The target is DUF3630 domain-containing protein, and the sequence may be one domain of it: MTQYQFDNRHNVIIITPSEMPNDDDFELWAHLFLHSSEIKIGEFEAGADRHQMRFNYEQQGFNLNFEHYSNSVWINGEGQEANHLLAALTHYFLTQMQQ
The starting binder is an antibody Fv with heavy chain H: and light chain L:, each numbered sequentially from its first residue: VH: EVQLVQSGAEVKKPGASVKVSCKASGFTITSYGMHWVRQRPGQGLEWIGWIRPSRGKTMFDPKFQGKARITVDASISTAYLELSRLRSDDTAVYYCSRQALQYWGQGTLVTVSS VL: AVVMTQTPLSLPVTLGQPASISCKSSQSLSGIEGIIRVNWFQQRPGQSPKRLIYLASVRDSGVPDRFSGSGSGTDFTLKISRVEAEDLGVYYCWQGQDGIYTFGQGTKLEIK

Folding the sequences together gives this model.
């Protein structure tokens, strides 16, 4: 079961997938993970050790990040207004995507 | 087993270009990012940049922007570092590496002298 | 860009004694999601670098347990509990929290 933790000290949502995607599967996984009526998926950027899928929620920009060697998946906001929405976005994931 | 085997030493004159190769085996080169790192004689390690071969995306340390070019030929599982407008202070060993620098090539000495 | 500053730059040691190398970052690396993206590398004379420690404190496979990494925020430490002759060489810290990676200057571990 995918777990979510809002870390207000670092302004991130920590995501623990029930099954961690492989490094080259992250883009597909991210599209499926973010698929919902309230989220608009943007650009995907693959880095050397880290990948990022941009998306919008409540008209603010966010990044879904993946880093294979550290077994980490997290969401950060693009700026202060997005950061203020992280708690609401966490709640949205818990109620609309996983229940 | 993961291996990164680099091309041999190069001697160049100032103003020339060089292209160092890094042949990958034991993994699919398009599934991972590749890094290049420089070490000038008697000095420390300097990260040059990376490439994500599946997308062709690159990122560089600012001091290598416009100086270094990183490419991959997936058909022969080989990454390349190209350095242009060489100067004597570009004399260094150049390493390729993978996966947060877990795996390293043997290094390629590039000497730039008149 | 994050600057990683190592001290000391040269560390004379007696075999069998402990050694400690410090690395300071110019900005906090306290970790997004609690993960600290600081690595330590060893370079023996004439060899390629070898990753010893990743994520501040996790030893890579095959690295002896006399090596340990620790730290948070801006302060990170590599310790060798008992230096052996094979440990001589240069040690580098590294950070990967930003999209641009940086190394410390290196610390040369050498016999007194």
């Amino acid at each position: 079961m995918t777990q979510y933790q809002f870390d207000n000290r670092h302004n991130v949502i920590i995501i623990t997938p029930s099954e961690m995607p492989n490094d080259d599967d992250f883009e597909l996984w991210a599209h499926l993970f973010l698929h919902s009526s309230e989220i608009k998926i943007g650009e995907f950027e693959a880095g050397a050790d880290r990948h990022q899928m941009r998306f919008n929620y409540e008209q603010q920009g966010f990044n879904l990040n993946f880093e294979h060697y550290s077994n980490s998946v997290w969401i950060n906001g693009e700026g202060q207004e997005a950061n203020h929405l992280l708690a609401a976005l966490t709640h949205y994931f818990l109620t609309q995507m996983q229940q | 087993e993961v291996q990164l085997v680099q091309s041999g030493a190069e001697v160049k004159k100032p103003g020339a270009s060089v292209k160092v190769s890094c042949k990958a085996s034991g993994f699919t080169i398009t599934s991972y990012g590749m890094h290049w790192v420089r070490q000038r004689p008697g000095q420390g390690l300097e990260w040059i940049g990376w490439i994500r071969p599946s997308r062709g995306k690159t990122m560089f340390d600012p001091k290598f922007q416009g100086k270094a070019r990183i490419t991959v030929d997936a058909s022969i599982s080989t990454a390349y570092l190209e350095l242009s407008r060489l100067r004597s202070d570009d004399t260094a060993v150049y390493y390729c590496s993978r996966q947060a620098l877990q795996y390293w090539g043997q290094g390629t000495l590039v000497t730039v002298s008149s | 860009a994050v600057v990683m500053t190592q001290t000391p730059l040269s560390l004379p040691v007696t075999l069998g004694q402990p050694a400690s190398i410090s690395c300071k970052s110019s900005q906090s690396l306290s970790g997004i999601e609690g993960i600290i993206r600081v690595n330590w590398f060893q370079q023996r004379p004439g060899q390629s670098p070898k990753r010893l420690i990743y994520l501040a404190s996790v030893r890579d496979s095959g690295v002896p347990d006399r090596f340990s990494g620790s730290g948070s925020g801006t302060d990170f430490t590599l310790k060798i509990s008992r230096v052996e002759a094979e440990d001589l060489g240069v040690y580098y810290c590294w950070q990967g929290q930003d999209g641009i990676y940086t190394f410390g200057q290196g610390t040369k571990l050498e016999i007194k």
Every structure and every binding outcome below is computed, not measured, so read each one as a prediction.

## Step 1: R to Y at position H:55

Describe how the variant with R to Y at position H:55 binds the target compared with the parent sequence.

It is predicted to bind more weakly, so the parent sequence stays as it is. H:R55 sits in the second heavy-chain loop (CDR-H2), where it forms a salt bridge with target E27 and packs against target F44. The variant gives no reliable modelled pose, so its new contacts are unknown. A likely reason is charge: tyrosine can offer an aromatic ring to F44, but it has no positive charge to pair with E27.

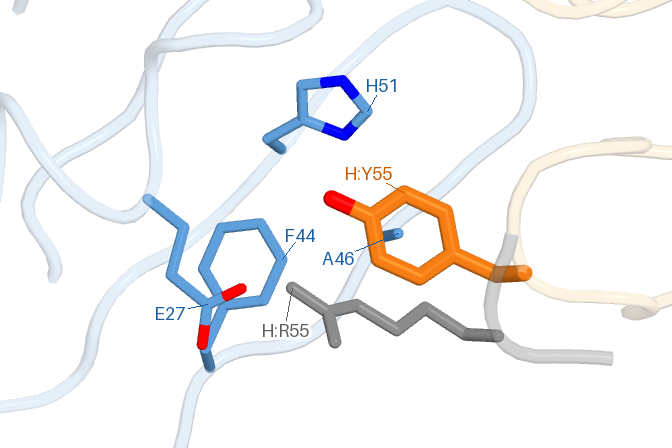
R to Y at position H:55, with the old side chain in gray, the new one in orange and target residues E27, F44, A46 and H51 in blue. Here and below, any dashes link polar atoms that lie close in one sampled model; the description keeps to bonds found in a majority of the models.

## Step 2: K to Y at position H:57

True or false: with K to Y at position H:57, the binder no longer binds the target as well as the parent sequence.

True; the model expects it to bind far less well, and the mutation is dropped. H:K57 is also in CDR-H2, and its contact is a salt bridge with target E45. No trustworthy pose comes out for the tyrosine variant. The probable cause is again the lost positive charge, since neutral tyrosine cannot replace lysine's ionic partnership with an acidic residue.

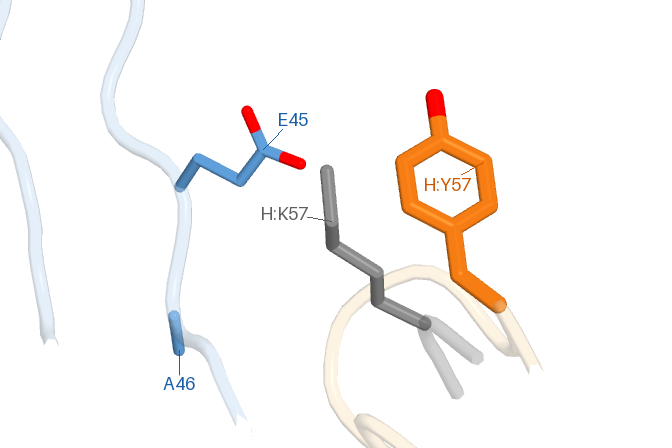
K to Y at position H:57, shown with target residues E45 and A46.

## Step 3: R to E at position H:52 and G to A at position L:31

If it isn't too much trouble, could you let me know whether R to E at position H:52, together with G to A at position L:31, is likely to hurt the interaction with the target?

Yes, the pair is predicted to hurt it badly, and neither mutation is kept. H:R52, in CDR-H2, makes a salt bridge with target D23 and packs on target A46 and G47. L:G31, in the first light-chain loop (CDR-L1), only grazes target H10. The variant's pose is too uncertain to read. Glutamate would bring a negative charge towards the acidic D23, so repulsion is a reasonable suspicion, but the two mutations are not tested apart.

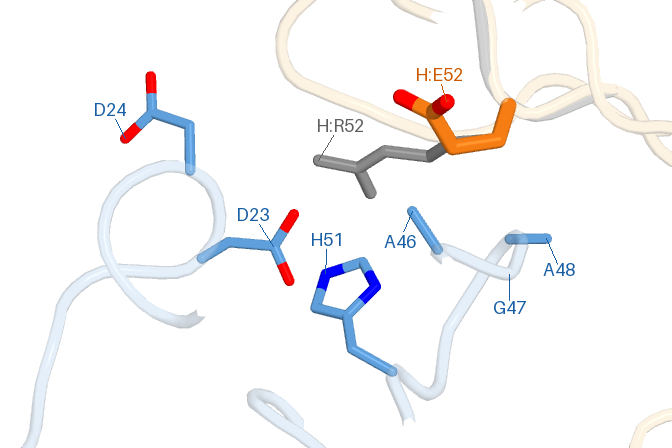
R to E at position H:52, with the variant laid onto the earlier design's pose beside target residues D23, D24, A46, G47, A48 and H51.

## Step 4: A to P at position H:100 and V to L at position L:38

Describe how the variant with A to P at position H:100 and V to L at position L:38 binds the target compared with the parent sequence.

It is predicted to bind much more weakly, and the parent sequence is unchanged. H:A100 lies in the third heavy-chain loop (CDR-H3). Its backbone hydrogen-bonds to target D49, and its small side chain packs on target Y69. L:V38, in CDR-L1, has no lasting contact with the target. The model settles on no dependable pose for the variant. Proline restricts the backbone, which may not suit a residue that works through its backbone, though L:V38L could also contribute.

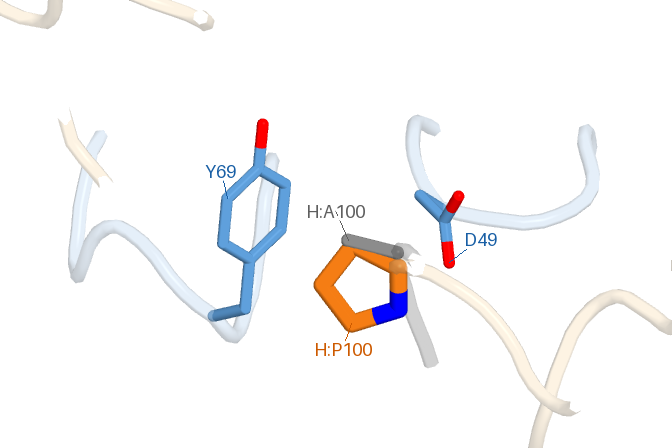
A to P at position H:100, with the variant laid onto the earlier design's pose beside target residues D49 and Y69.

## Step 5: W to F at position H:50

True or false: with W to F at position H:50, the binder no longer binds the target as well as the parent sequence.

True; binding is predicted to fall a long way, so tryptophan stays. H:W50, in CDR-H2, packs its broad side chain over target G47 and A48. The phenylalanine variant has no pose worth interpreting. Phenylalanine is still aromatic, so aromaticity alone seems not to be enough; its smaller size probably leaves this glycine-alanine stretch less well covered.

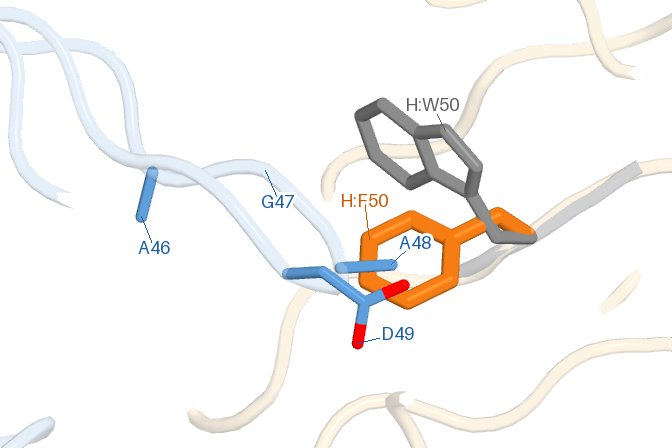
W to F at position H:50, with the variant laid onto the earlier design's pose beside target residues A46, G47, A48 and D49.

## Step 6: Q to N at position H:99 and S to T at position L:30

If it isn't too much trouble, could you let me know whether Q to N at position H:99, together with S to T at position L:30, is likely to hurt the interaction with the target?

No, the pair is predicted to help, and both mutations enter the parent sequence. H:Q99, in CDR-H3, only brushes target D49 and H68, whereas H:N99 forms a hydrogen bond with H68. In CDR-L1, L:30 makes the same slight contact with target H10 before and after. The new polar contact at H68 is the visible difference and may explain the gain, but the step does not separate the two mutations.

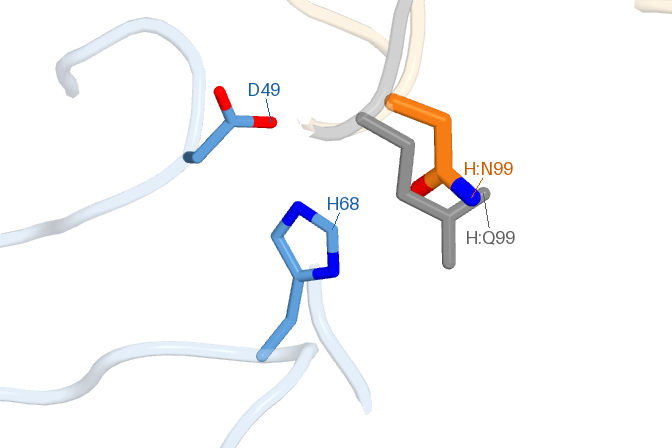
Q to N at position H:99, shown with target residues D49 and H68.

## Step 7: R to K at position H:52 and N to Q at position H:99

Describe how the variant with R to K at position H:52 and N to Q at position H:99 binds the target compared with the parent sequence.

It is expected to bind more weakly, and both mutations are left out. In the current parent, H:R52 makes a salt bridge with target D23, packs on A46, G47 and H51, and has side-chain hydrogen bonds to the backbone of G47 and A48. H:K52 keeps the salt bridge and the packing on G47 and H51, but loses the hydrogen bonds. H:Q99 packs on target H68 where H:N99 hydrogen-bonds to it. On the light chain, L:E33 gains packing on target W74 while L:I32 loses V12. Fewer polar contacts may be the reason, with the share of each mutation unresolved.

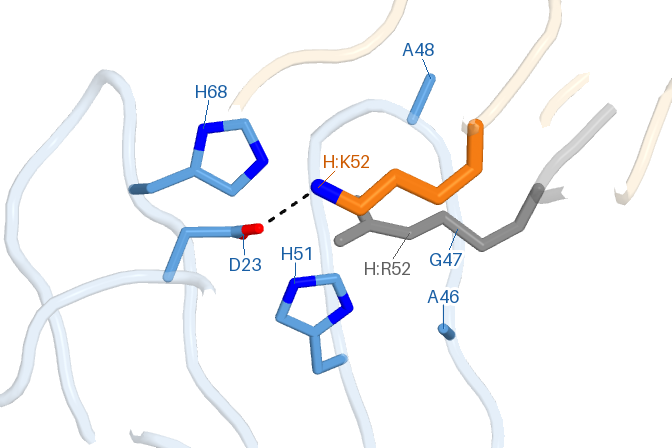
R to K at position H:52, shown with target residues D23, A46, G47, A48, H51 and H68.

## Step 8: E to D at position L:33

True or false: with E to D at position L:33, the binder no longer binds the target as well as the parent sequence.

False; it is predicted to bind better, and aspartate joins the parent sequence. L:33 is in CDR-L1, where glutamate packs on target I14 and the shorter aspartate packs on target W74 instead. Around it, H:N99 adds packing on H68, L:R37 packs on Y69 and L:N39 hydrogen-bonds to Y69, while L:I32 gives up W74. The charge is the same, so the shorter side chain is the likely source of the change, perhaps by letting its neighbours settle closer to the target.

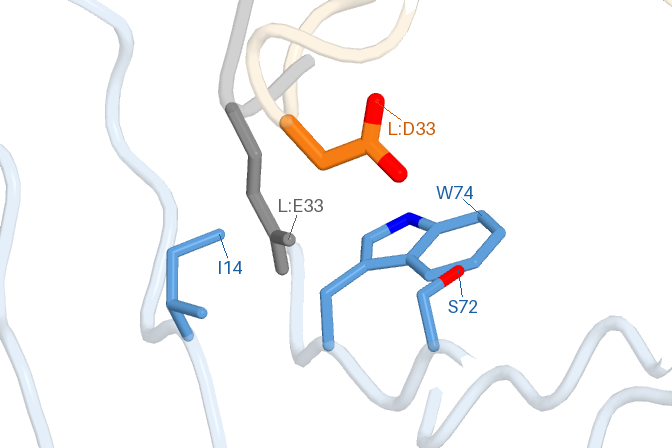
E to D at position L:33, with the old binder laid onto the new pose beside target residues I14, S72 and W74.

## Step 9: R to M at position H:55 and D to L at position L:33

If it isn't too much trouble, could you let me know whether R to M at position H:55, together with D to L at position L:33, is likely to hurt the interaction with the target?

Yes, the model expects weaker binding, and the parent sequence keeps both of its residues. H:M55 still packs on target F44 and adds A46, but the salt bridge with E27 is gone. L:L33 packs on both I14 and W74, more greasy contact than aspartate makes. Elsewhere H:Y32 gains H68, H:K57 gains a hydrogen bond to the backbone of A46 and L:I32 regains W74, while H:H35 loses its hydrogen bond to D49, H:R52 its packing on G47 and H:N99 its packing on H68. Extra hydrophobic contact apparently does not repay the lost polar ones, although the pair cannot be split.

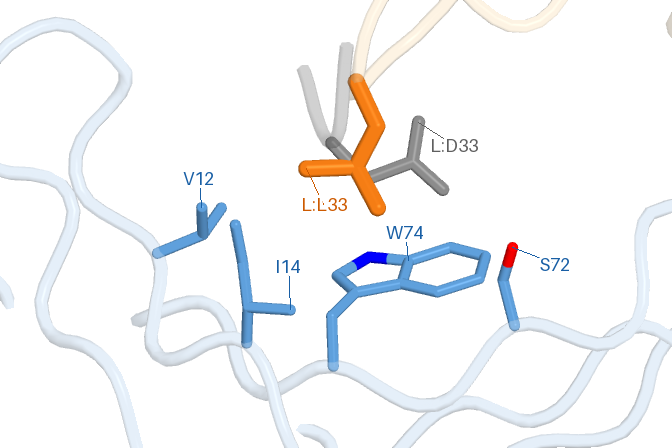
D to L at position L:33, shown with target residues V12, I14, S72 and W74.

## Step 10: Y to L at position L:54 and Y to S at position L:101

Describe how the variant with Y to L at position L:54 and Y to S at position L:101 binds the target compared with the parent sequence.

It is predicted to bind far more weakly, and neither mutation is carried forward. L:Y54 is a framework residue that packs on target Y69; leucine there makes only marginal contact. L:Y101, in the third light-chain loop (CDR-L3), hydrogen-bonds to target D49, and serine has no stable contact at all. H:N99 also loses H68, and H:R52 loses its hydrogen bond to the backbone of A48; L:I32 regaining W74 is the one addition. Two tyrosines give way to smaller side chains, which probably cannot reach as much of the target, but the damage cannot be assigned to either one.

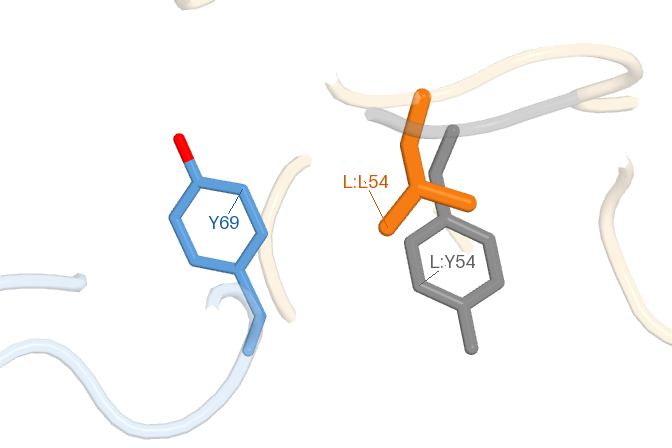
Y to L at position L:54, shown with target residue Y69.

## Step 11: R to Q at position H:52

True or false: with R to Q at position H:52, the binder no longer binds the target as well as the parent sequence.

False; binding is predicted to improve, and glutamine becomes part of the parent sequence. H:R52 gives up its salt bridge with target D23, its hydrogen bonds to the backbone of G47 and A48, and its packing on H51. H:Q52 packs on A46 and G47. Nearby in the first heavy-chain loop (CDR-H1), H:T30 now hydrogen-bonds to target D24 through both backbone and side chain, and H:S31 packs on D23; H:N99 loses its packing on H68. A smaller, uncharged side chain may leave room for CDR-H1 to meet the acidic pair, which would offset the lost salt bridge.

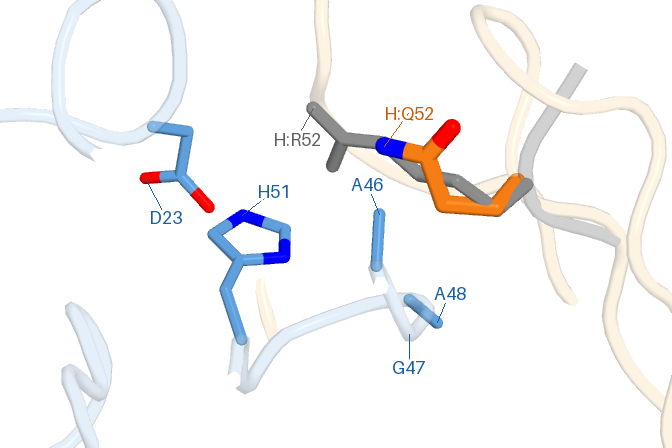
R to Q at position H:52, shown with target residues D23, A46, G47, A48 and H51.

## Step 12: G to W at position L:96

If it isn't too much trouble, could you let me know whether G to W at position L:96 is likely to hurt the interaction with the target?

Yes, it is predicted to do serious harm, so glycine remains. L:G96, in CDR-L3, hardly meets target R50. Tryptophan packs on target D49, E67 and Y69, so local contact actually grows. Across the interface, however, H:T30 loses its hydrogen bonds to D24 and H:S31 its packing on D23. The likely reason is size: the largest side chain replaces the smallest, and what it gains locally may cost the fit elsewhere.

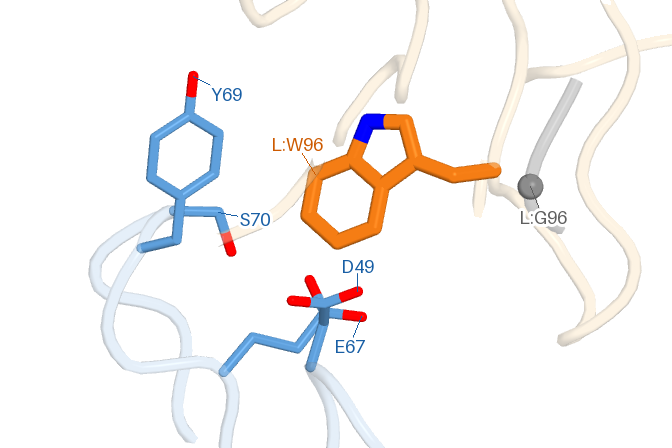
G to W at position L:96, shown with target residues D49, E67, Y69 and S70.

## Step 13: H to E at position H:35

Describe how the variant with H to E at position H:35 binds the target compared with the parent sequence.

It is predicted to bind much more weakly, and histidine is retained. H:H35, in CDR-H1, hydrogen-bonds to target D49. The glutamate variant yields no pose that can be trusted. Glutamate is negatively charged, as is D49, so a favourable polar contact probably turns into repulsion.

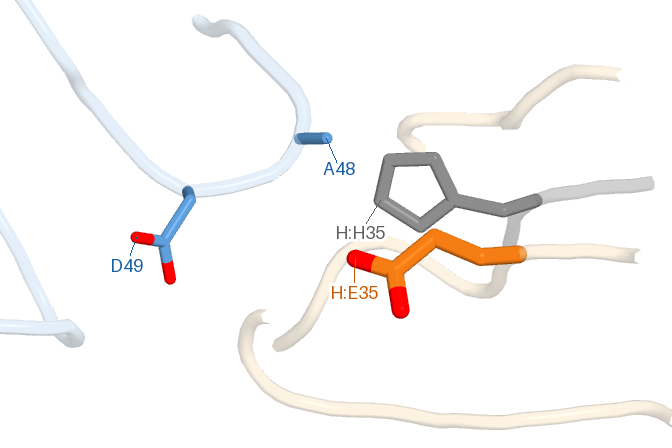
H to E at position H:35, shown with target residues A48 and D49.

## Step 14: I to Y at position L:36

True or false: with I to Y at position L:36, the binder no longer binds the target as well as the parent sequence.

True; it is expected to bind less well, and isoleucine stays. L:I36, in CDR-L1, merely skims target Y69, and tyrosine has no steady contact with the target. That small local change does not explain the result. The larger differences are at CDR-H1, where H:T30 loses its hydrogen bonds to D24 and H:S31 its packing on D23; how L:36 would influence them is not clear from the contacts.

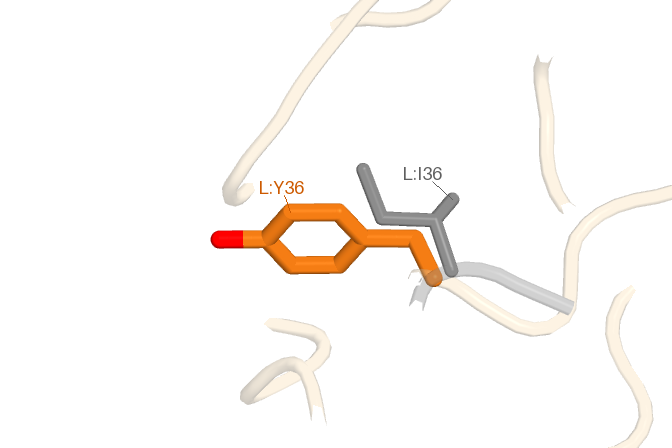
I to Y at position L:36, where no target residue is close enough to be drawn.

## Step 15: Y to F at position L:54

If it isn't too much trouble, could you let me know whether Y to F at position L:54 is likely to hurt the interaction with the target?

Yes, a large loss is predicted, and tyrosine is kept. This mutation removes a single hydroxyl group and leaves the ring. Even so, the packing of L:Y54 on target Y69 shrinks to a light touch, and the contacts of H:T30 with D24 and H:S31 with D23 disappear. The hydroxyl's polarity therefore seems to matter here, although the contacts do not show how.

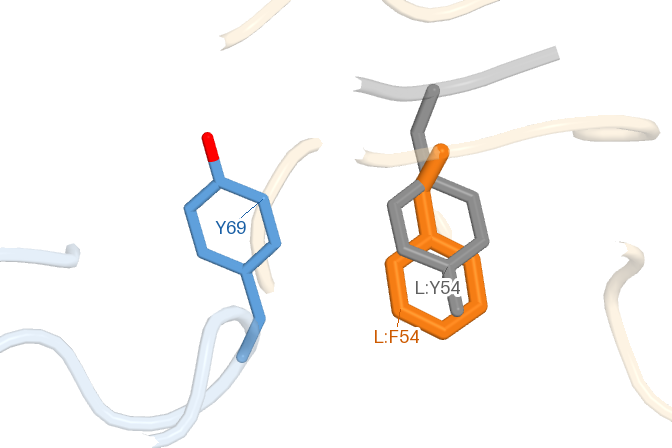
Y to F at position L:54, shown with target residue Y69.

## Step 16: N to W at position L:39

Describe how the variant with N to W at position L:39 binds the target compared with the parent sequence.

It is predicted to bind far more weakly, so asparagine holds its place. L:N39, in CDR-L1, hydrogen-bonds to target Y69. With tryptophan, the model cannot place the binder with confidence. Tryptophan is much bulkier and less polar, so it probably fits poorly where a compact polar side chain does the work.

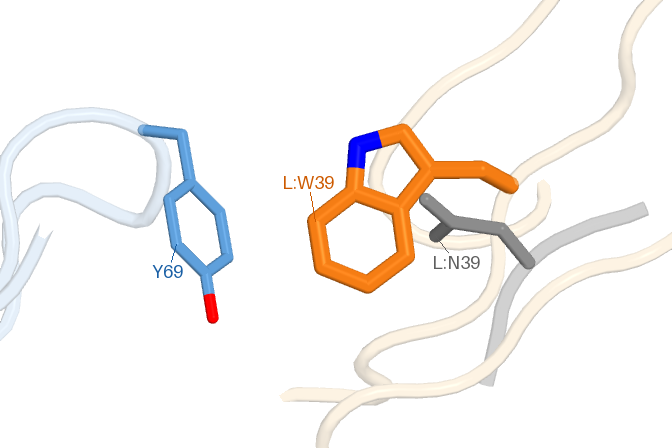
N to W at position L:39, shown with target residue Y69.

## Step 17: W to G at position H:50 and R to K at position L:37

True or false: with W to G at position H:50 and R to K at position L:37, the binder no longer binds the target as well as the parent sequence.

True; the predicted loss is large, and both mutations are rejected. H:W50 packs on target G47 and A48, and glycine has no side chain to do so. L:R37, in CDR-L1, forms a salt bridge with target E67 and packs on E67 and Y69, despite lying near the like-charged R50. Lysine keeps the positive charge, so the missing tryptophan is the more obvious suspect, but the variant has no clear pose and the two mutations are not separated.

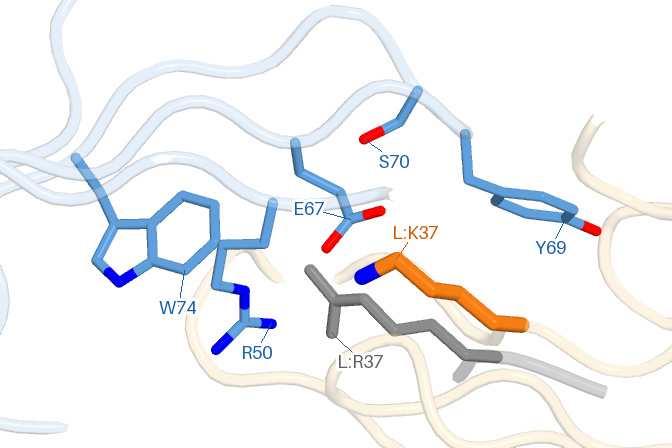
R to K at position L:37, shown with target residues R50, E67, Y69, S70 and W74.

## Step 18: N to Q at position H:99

If it isn't too much trouble, could you let me know whether N to Q at position H:99 is likely to hurt the interaction with the target?

Yes, it is predicted to hurt it severely, and asparagine stays. H:Q99 still hydrogen-bonds to target H68 and also packs on it, so the contacts at this position do not account for the drop. What disappears is at CDR-H1: the hydrogen bonds of H:T30 to D24 and the packing of H:S31 on D23. Glutamine is longer by one carbon unit, and that extra length may disturb the arrangement.

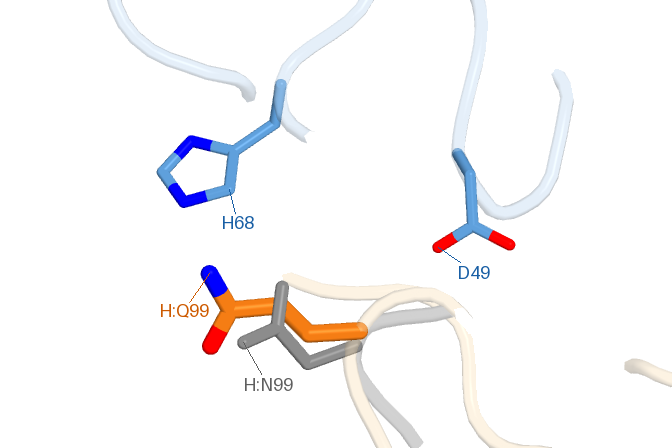
N to Q at position H:99, shown with target residues D49 and H68.

## What this target wants from a binder

The best design overall is the parent sequence left after step 11. It carries Q to N at H:99, S to T at L:30, E to D at L:33 and R to Q at H:52, and is predicted to bind far better than the starting binder, with moderate confidence in its modelled interface: VH: EVQLVQSGAEVKKPGASVKVSCKASGFTITSYGMHWVRQRPGQGLEWIGWIQPSRGKTMFDPKFQGKARITVDASISTAYLELSRLRSDDTAVYYCSRNALQYWGQGTLVTVSS VL: AVVMTQTPLSLPVTLGQPASISCKSSQSLTGIDGIIRVNWFQQRPGQSPKRLIYLASVRDSGVPDRFSGSGSGTDFTLKISRVEAEDLGVYYCWQGQDGIYTFGQGTKLEIK

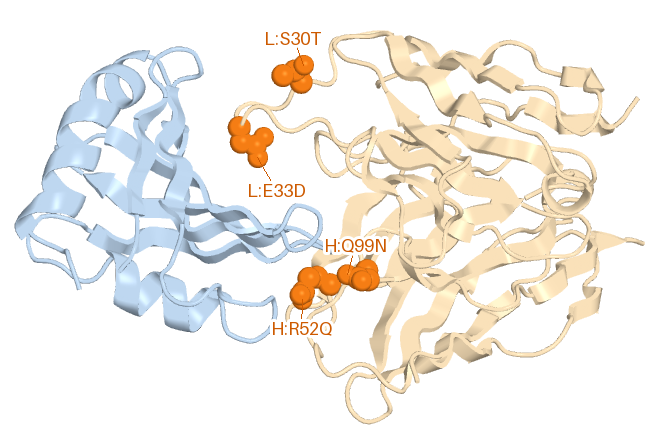
The whole final complex, with the target in pale blue, the binder in pale orange and the side chains that differ from the start as orange spheres.

The predictions favor positive charge where the target is acidic, but only at certain positions. H:R55 pairs with target E27 and H:K57 with E45, and tyrosine is predicted to be worse at each. L:R37 pairs with E67; its only replacement, lysine, is tested alongside the loss of H:W50, so its own value is less certain. At H:52 a neutral glutamine outranks arginine, while CDR-H1 takes up contact with D23 and D24. Glutamate fares badly at H:52, though in a pair, and also at H:35, where histidine meets D49. Acidic side chains facing these acidic residues are best avoided.

Size needs equal care. H:50 favors a full tryptophan over G47 and A48. H:99 favors asparagine near H68, with the longer glutamine predicted to be much worse. L:33 favors aspartate over glutamate; leucine there is tried only alongside the loss of H:R55. L:39 favors a compact polar asparagine and L:96 a glycine, and tryptophan is a poor choice at both. L:36 favors isoleucine over tyrosine. H:100 appears to favor alanine over proline, with the doubt that a second mutation came along.

Target Y69 is a shared landmark for the light chain, and L:54 favors tyrosine with its hydroxyl intact. L:Y101, which reaches D49, is worth keeping too, though it is changed only together with L:54. The effect of threonine at L:30 is never isolated.

Finally, judge the whole interface, not one contact. Several variants keep or even gain contact at the mutated position and are still predicted to bind worse, often as CDR-H1 lets go of D23 and D24. That pattern is an association, not a proven cause, but it makes those contacts worth protecting.